Mutations in a nanobody directed against a thioredoxin homolog

The target was a thioredoxin homolog with the sequence: MKQIHTYDELQTFLQKNEKALIYVMTTGCTVCHADYPKVKDIVANTHIPSIYLLADKIPEAAGQLSLFSSPVVILFNHEKEYHRQARILDFDMLKLRISQLLQEY

The starting binder, a nanobody numbered sequentially along its chain, was: QWQLVESGGGLVQAGGSLRLSCTASGFTISTNDMAWYRQTAGNEREWVAFINTGGSAGYAKSVKGRFTISRDNAKNTVYLQMNSLKPEDTAVYYCATDRYEDGYFSAYPYWGQGTPVTVSS

This is the structural model for those sequences.
Amino acid sequence: MKQIHTYDELQTFLQKNEKALIYVMTTGCTVCHADYPKVKDIVANTHIPSIYLLADKIPEAAGQLSLFSSPVVILFNHEKEYHRQARILDFDMLKLRISQLLQEY
Amino acid sequence: QWQLVESGGGLVQAGGSLRLSCTASGFTISTNDMAWYRQTAGNEREWVAFINTGGSAGYAKSVKGRFTISRDNAKNTVYLQMNSLKPEDTAVYYCATDRYEDGYFSAYPYWGQGTPVTVSS
């Protein structure tokens, strides 16, 4: 997954990708680093466009997307939030929601 | 029980100032990121300002330079200082934070009851 560093980059990414996954970390988050490979494998197997960001480094993204904890995973459909999980990720639910999203318009 | 209680809203003329307060109970804000949002009738809530535990703050473009978010951990309170108010700032203002309730966390924020602000021209 590519890292983004600004809210403008996030907006551009969402504008260019109708179906997208955002992985949200914070600096020094041990759980985020432990979960990253699992999210990366799901992204690789489903081919959903994805990026990650450090919410503590991008306050505008934290506010706009209500990122008060980490990790967070968000699915978007046409720039609208489709699904969200935070802190303790359910990877089976994530796979299911990605499959459902990719079948949407 | 976690509670967020917003106060300080009211009617003010354009160009005026208000200071909103958000007092937390049931938890301490020192370990929580805090934010302000606002909502007009028939619209989704709009982010206004965010402050993390380290004191770094961010603002929506529409309020940057006019509004200031701050925290007072000793009073368990977050403030939104609103200067140079415009009629388009008219909304119900909500305080928000990380959500923990009844032994679980939510992916979505915990909201206060809101405090209404009306800016007349």

Binding was never measured, and all structures and outcomes described here are computational predictions.

The mutations A35Y/F50S/Y108D were predicted to weaken binding greatly. In the starting design, the first parent, binder Ala35 and Phe50 lay against target Phe68, while binder Tyr108 hydrogen-bonded to target Glu81. The variant could not be placed reliably on the target. Crowding at position 35, loss of the ring at 50 or repulsion from Glu81 could each have contributed.

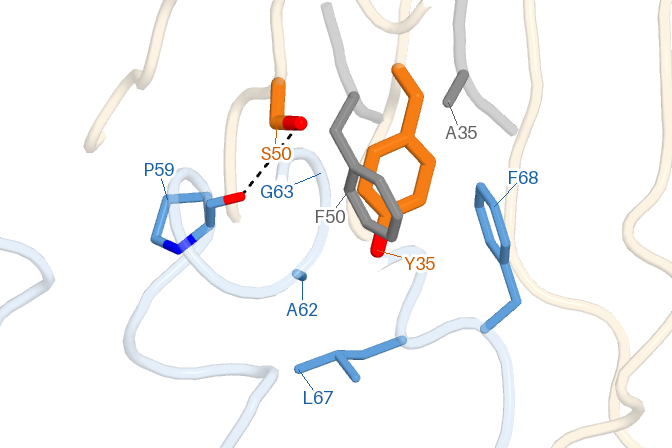
F50S and A35Y near target Gly63 and Phe68, with old side chains in gray, new ones in orange and target residues in blue. These views use one predicted model apiece and draw its polar contacts as dashes; the text counts only contacts that most of the models share.

The computed verdict on D33I/D98V was sharply reduced binding. Binder Asp33 had only grazed target Leu67 and Phe68, whereas binder Asp98 had rested on Phe68 and formed a salt bridge with target Arg87. Valine cannot form that bridge, but with no dependable model of the complex, the cause remained open.

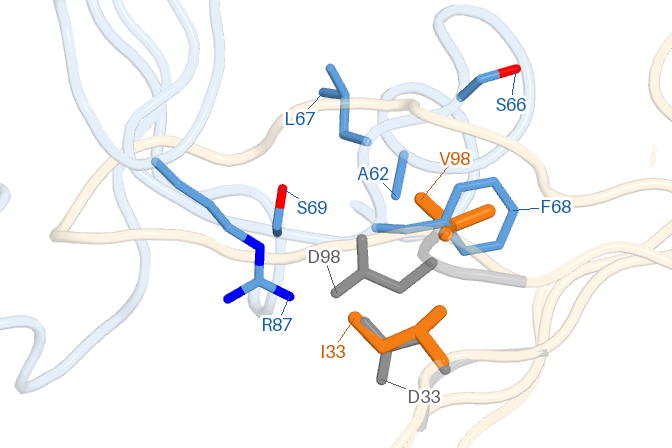
D98V and D33I, superimposed on the parent's pose, near target Leu67, Phe68 and Arg87.

The F50I/A107G/Y108H variant was predicted to engage the target about as strongly as the parent did, and was not kept. Binder Ile50 preserved the contacts of the phenylalanine and added target Pro59, while binder Gly107 replaced packing against target Arg84 with a backbone hydrogen bond. Binder His108 still met Arg84, but the bonds to target Glu81 and Arg87 disappeared. Gains and losses may have cancelled.

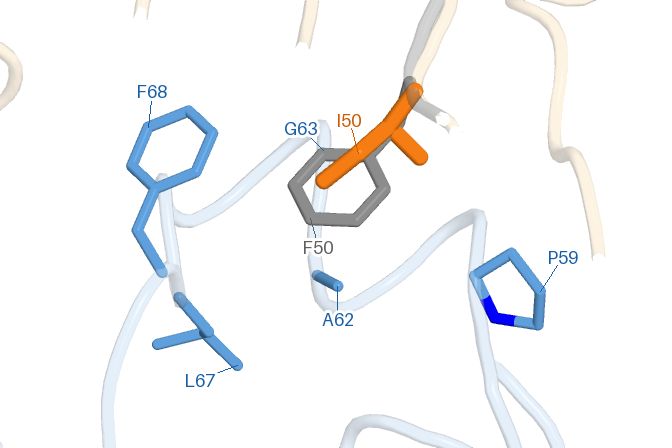
F50I among target Pro59, Ala62, Gly63 and Phe68.

R99H/A107G/Y108R left predicted binding essentially unchanged, so the parent stayed. Binder position 99 had no lasting contact with the target in either form. Binder Arg108 gave up the tyrosine's contacts with target Glu81 and Arg84, but the backbone of binder Gly107 again bonded to Arg84, perhaps in compensation.

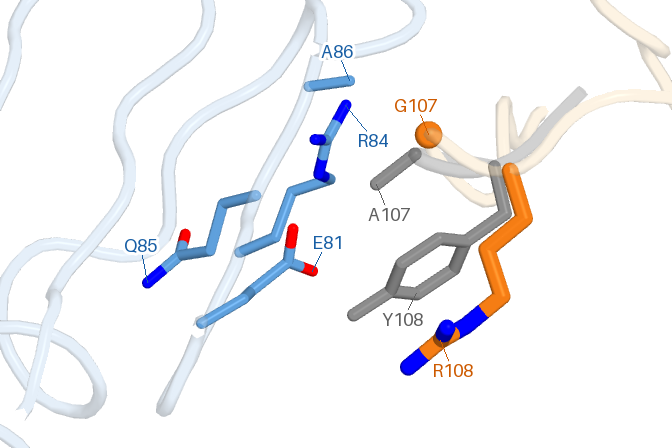
A107G and Y108R beside target Glu81 and Arg84.

For T97L/A107E/Y108N, the prediction was much reduced binding. In the parent, binder Thr97 had brushed target Phe68, and binder Ala107 and Tyr108 had leaned on target Arg84. No convincing complex emerged. Although glutamate might in principle pair with Arg84, its bulk may have been unsuitable where alanine and glycine had fitted.

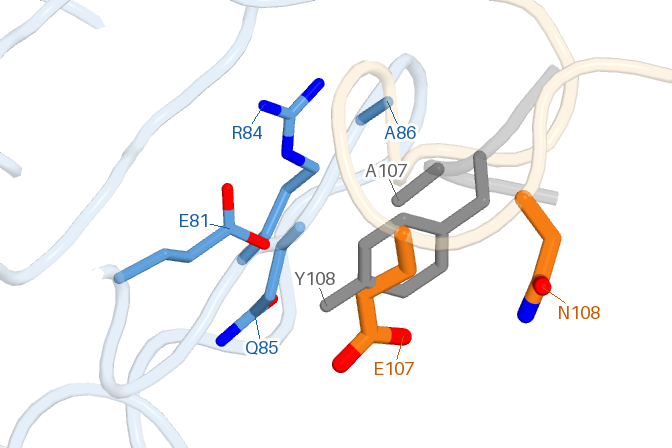
A107E and Y108N, overlaid on the parent's pose, with target Glu81, Arg84, Gln85 and Ala86.

The M34L/Y100D variant was modelled as engaging the target far less strongly than the parent did. Binder Met34 had made only marginal contact with target Phe68, and binder Tyr100 had made no consistent contact at all. The variant's placement was uncertain, and these contacts did not explain the loss.

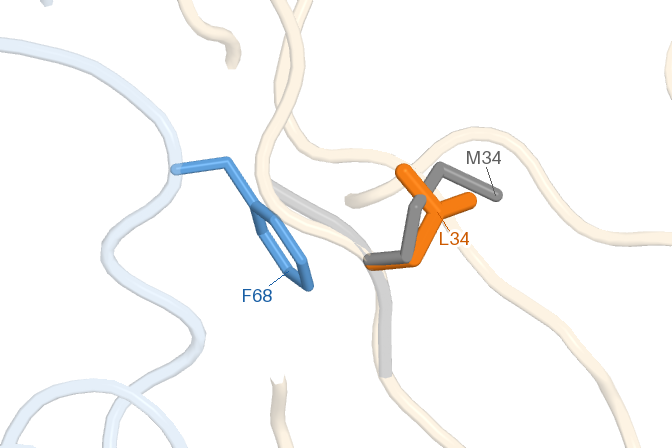
M34L, laid over the parent's pose, next to target Phe68.

M34G/F50W/A107T greatly weakened predicted binding. Binder Phe50 had fitted against target Ala62, Gly63 and Phe68, a space possibly too tight for tryptophan. Glycine at position 34 could also have loosened the nanobody fold, and threonine at 107 could have crowded target Arg84. Without a reliable pose, these remained conjectures.

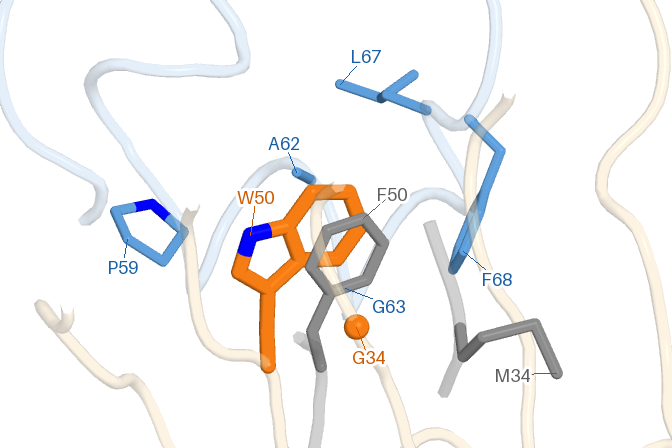
F50W and M34G with target Ala62, Gly63 and Phe68.

The computed verdict on D33P/F50Y/D98R was improved binding, and this design became the parent. Binder Tyr50 kept the ring's contacts, reached target Pro59 and hydrogen-bonded to the backbone of target Leu67. Binder Pro33 settled against target Phe68, which binder Arg98 also contacted, although the salt bridge to target Arg87 was gone. Elsewhere, binder Asn52 bonded to the backbone of target Asp56, and binder Tyr104 met target Ile88. Fuller enclosure of Phe68 and the new hydrogen bonds plausibly accounted for the gain.

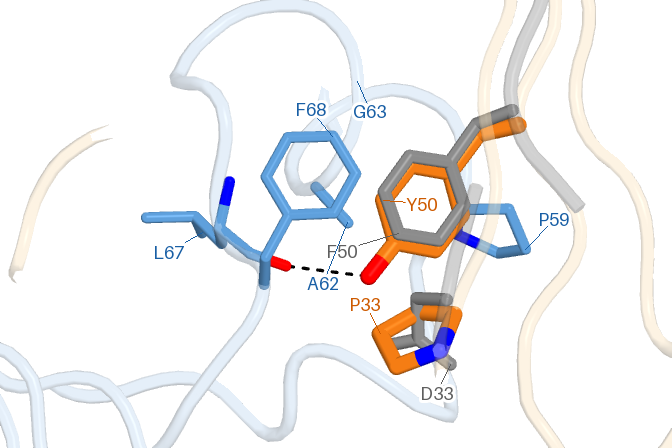
F50Y and D33P beside target Pro59, Leu67 and Phe68.

The S56K/P109L variant was expected to engage the target much less strongly than its new parent did. Binder Lys56, replacing a peripheral serine, packed against target Pro59 and bonded to the backbone of target Lys57. However, binder Leu109 lost the proline's hold on target Ser66 and Phe68, the nanobody shifted, and its Tyr37 parted from target Gly63 and Phe68. New contacts at the edge apparently could not replace those at the centre.

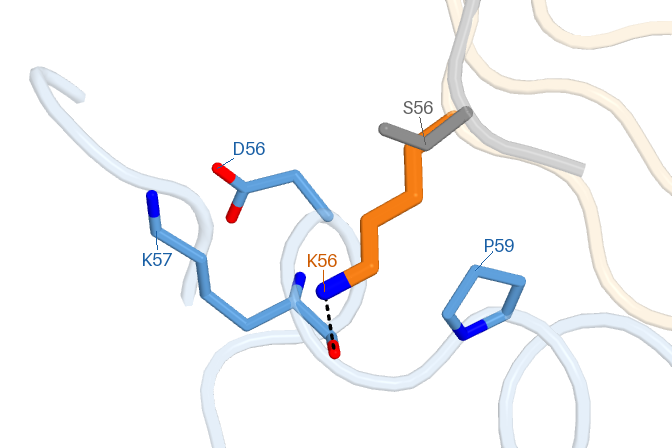
S56K near target Asp56, Lys57 and Pro59.

Y50F/A107V was predicted to weaken binding severely. Removing the hydroxyl of binder Tyr50 eliminated the bond to target Leu67, and contact with target Pro59 also lapsed. In this parent, binder Ala107 had lain along target Arg84, Gln85 and Ala86, its backbone bonded to Arg84. Valine kept none of this, suggesting that a branched side chain could not approach the strand so closely. Either mutation could have dominated.

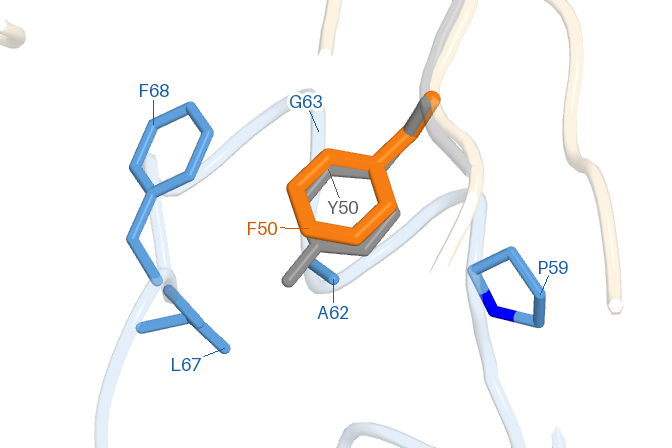
Y50F with target Pro59, Leu67 and Phe68.

The modelled result of A57V/Y108N was greatly reduced binding. Binder Ala57 had scarcely reached target Pro59, while binder Tyr108 had packed against target Arg84. The variant had no well-defined pose. Asparagine offers less packing surface than tyrosine, though losing this contact had been tolerated earlier alongside Gly107, so any cost probably depended on context.

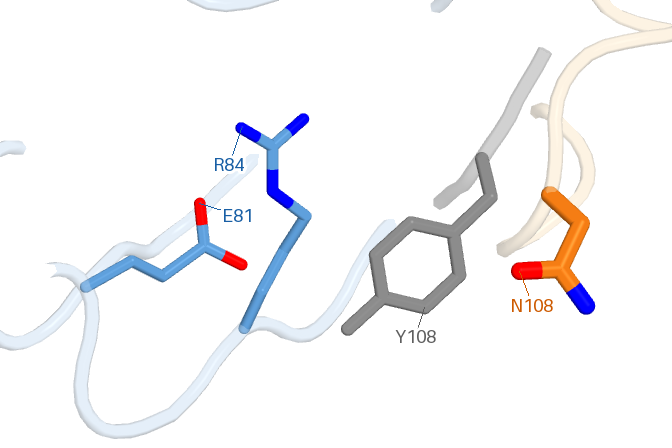
Y108N, superimposed on the parent's pose, beside target Glu81 and Arg84.

The N32K/Y50F variant was predicted to bind far more weakly than the parent did. Binder Asn32 had held no stable contact, and the new complex could not be modelled with confidence. A second loss involving Y50F suggested that the bond to the backbone of target Leu67 mattered, although the mutation had a partner both times.

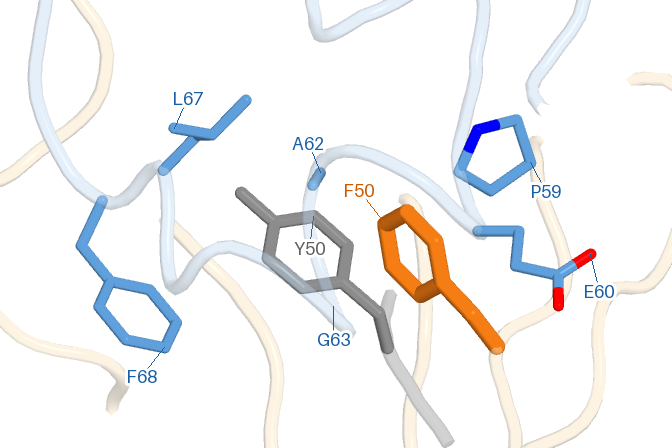
Y50F among target Pro59, Glu60, Leu67 and Phe68.

T31G/S56D strengthened predicted binding, and both mutations were carried forward. Binder position 31 still lacked a regular target contact, and binder Asp56, like the serine, only skimmed target Asp56 and Pro59. The contacts offered no explanation for the improvement.

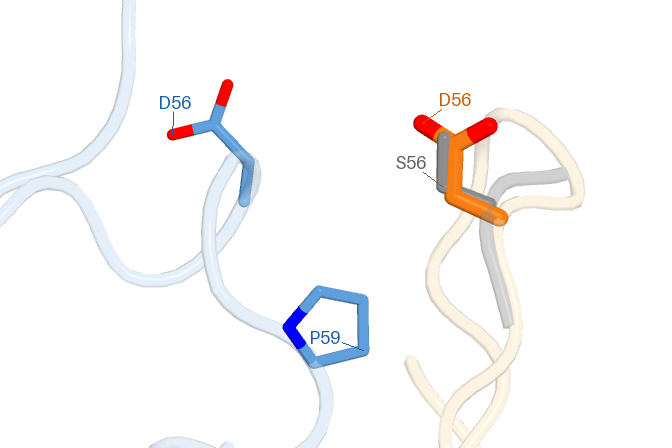
The binder's S56D near target Asp56 and Pro59.

The computed verdict on M34T/A35W/D56R was a large reduction in binding. Binder Ala35 had sat directly against target Phe68, whereas binder Met34 and Asp56 had touched the target only lightly. No trustworthy pose was obtained. As with tyrosine earlier, a large ring at position 35 may have filled the space needed by Phe68, though the other mutations could have shared the blame.

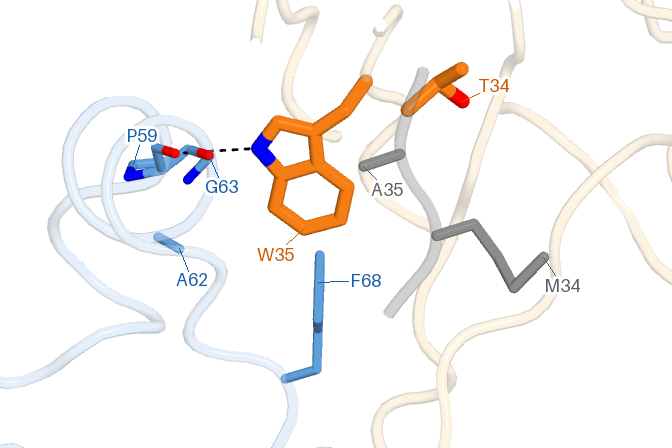
A35W and M34T with target Ala62, Gly63 and Phe68.

The M34L/A57V/Y100D variant was predicted to engage the target more strongly than the parent did, and replaced it. Binder Leu34 and Val57 remained at the fringes of target Phe68 and Pro59, respectively, and binder Asp100 made no lasting contact. Elsewhere, binder Ala96 reached Phe68 and binder Asp102 formed a salt bridge with target Arg87, perhaps offsetting the like charge of binder Arg98, now close by. The benefit therefore seemed indirect. All three mutations had appeared in much poorer designs, so their value apparently depended on the surrounding sequence.

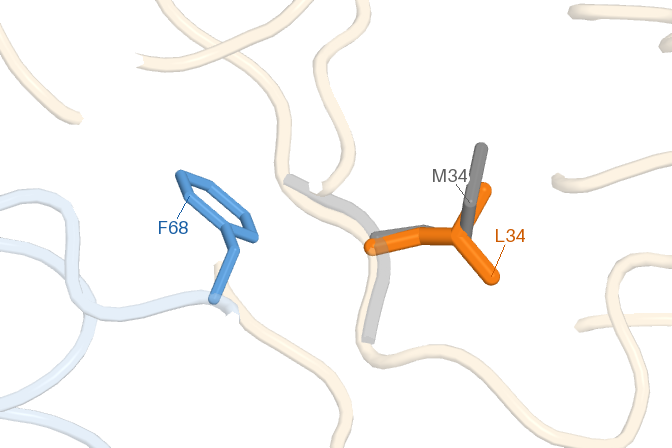
M34L next to target Phe68.

R98K/Y108G greatly weakened predicted binding. Binder Lys98 stayed on target Phe68 and avoided the close approach to target Arg87, but binder Ala96 lost contact with Phe68. Binder Gly108 retained neither of the tyrosine's contacts with target Glu81 and Arg84, and the neighbouring Ala107 also released Arg84. A flexible glycine may have unsettled this stretch of the CDR3 loop.

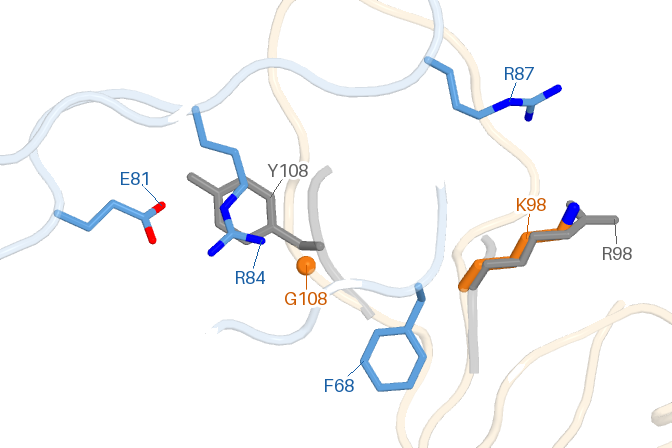
R98K and Y108G with target Phe68, Glu81, Arg84 and Arg87.

The best design overall carried T31G/D33P/M34L/F50Y/S56D/A57V/D98R/Y100D. It had a confidently modelled interface and was predicted to bind far better than the starting nanobody. Its sequence was: QWQLVESGGGLVQAGGSLRLSCTASGFTISGNPLAWYRQTAGNEREWVAYINTGGDVGYAKSVKGRFTISRDNAKNTVYLQMNSLKPEDTAVYYCATRRDEDGYFSAYPYWGQGTPVTVSS

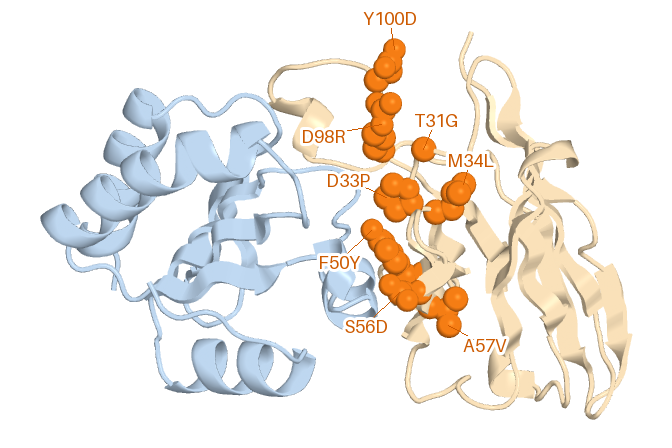
The final complex, with the target in pale blue, the binder in pale orange and side chains that differ from the start as orange spheres.

Taken together, the predictions favored a binder that enclosed target Phe68, using compact residues at Pro33, Ala35, Ala96 and Pro109 and larger ones at Tyr37, Tyr50 and Arg98. Aromatic side chains covered the adjoining target helix: binder Trp47 lay on target Glu60, Gly63 and Gln64, and binder Tyr37 hydrogen-bonded to target Gly63 and Ser66. Tyrosine appeared best at binder position 50, where it combined packing with a bond to the backbone of target Leu67. Along the target strand bearing Arg84, the predictions favored a small binder residue at 107 and tyrosine at 108, although histidine or arginine was tolerated beside Gly107. An acidic residue at binder position 102 complemented target Arg87.

Designs were predicted to fare poorly when they carried large rings at binder position 35, serine or tryptophan at 50, a return from Tyr50 to phenylalanine, residues larger than alanine at 107, aspartate, asparagine or glycine at 108, or leucine at 109. Because no mutation was tested alone, these preferences remain inferences from combinations.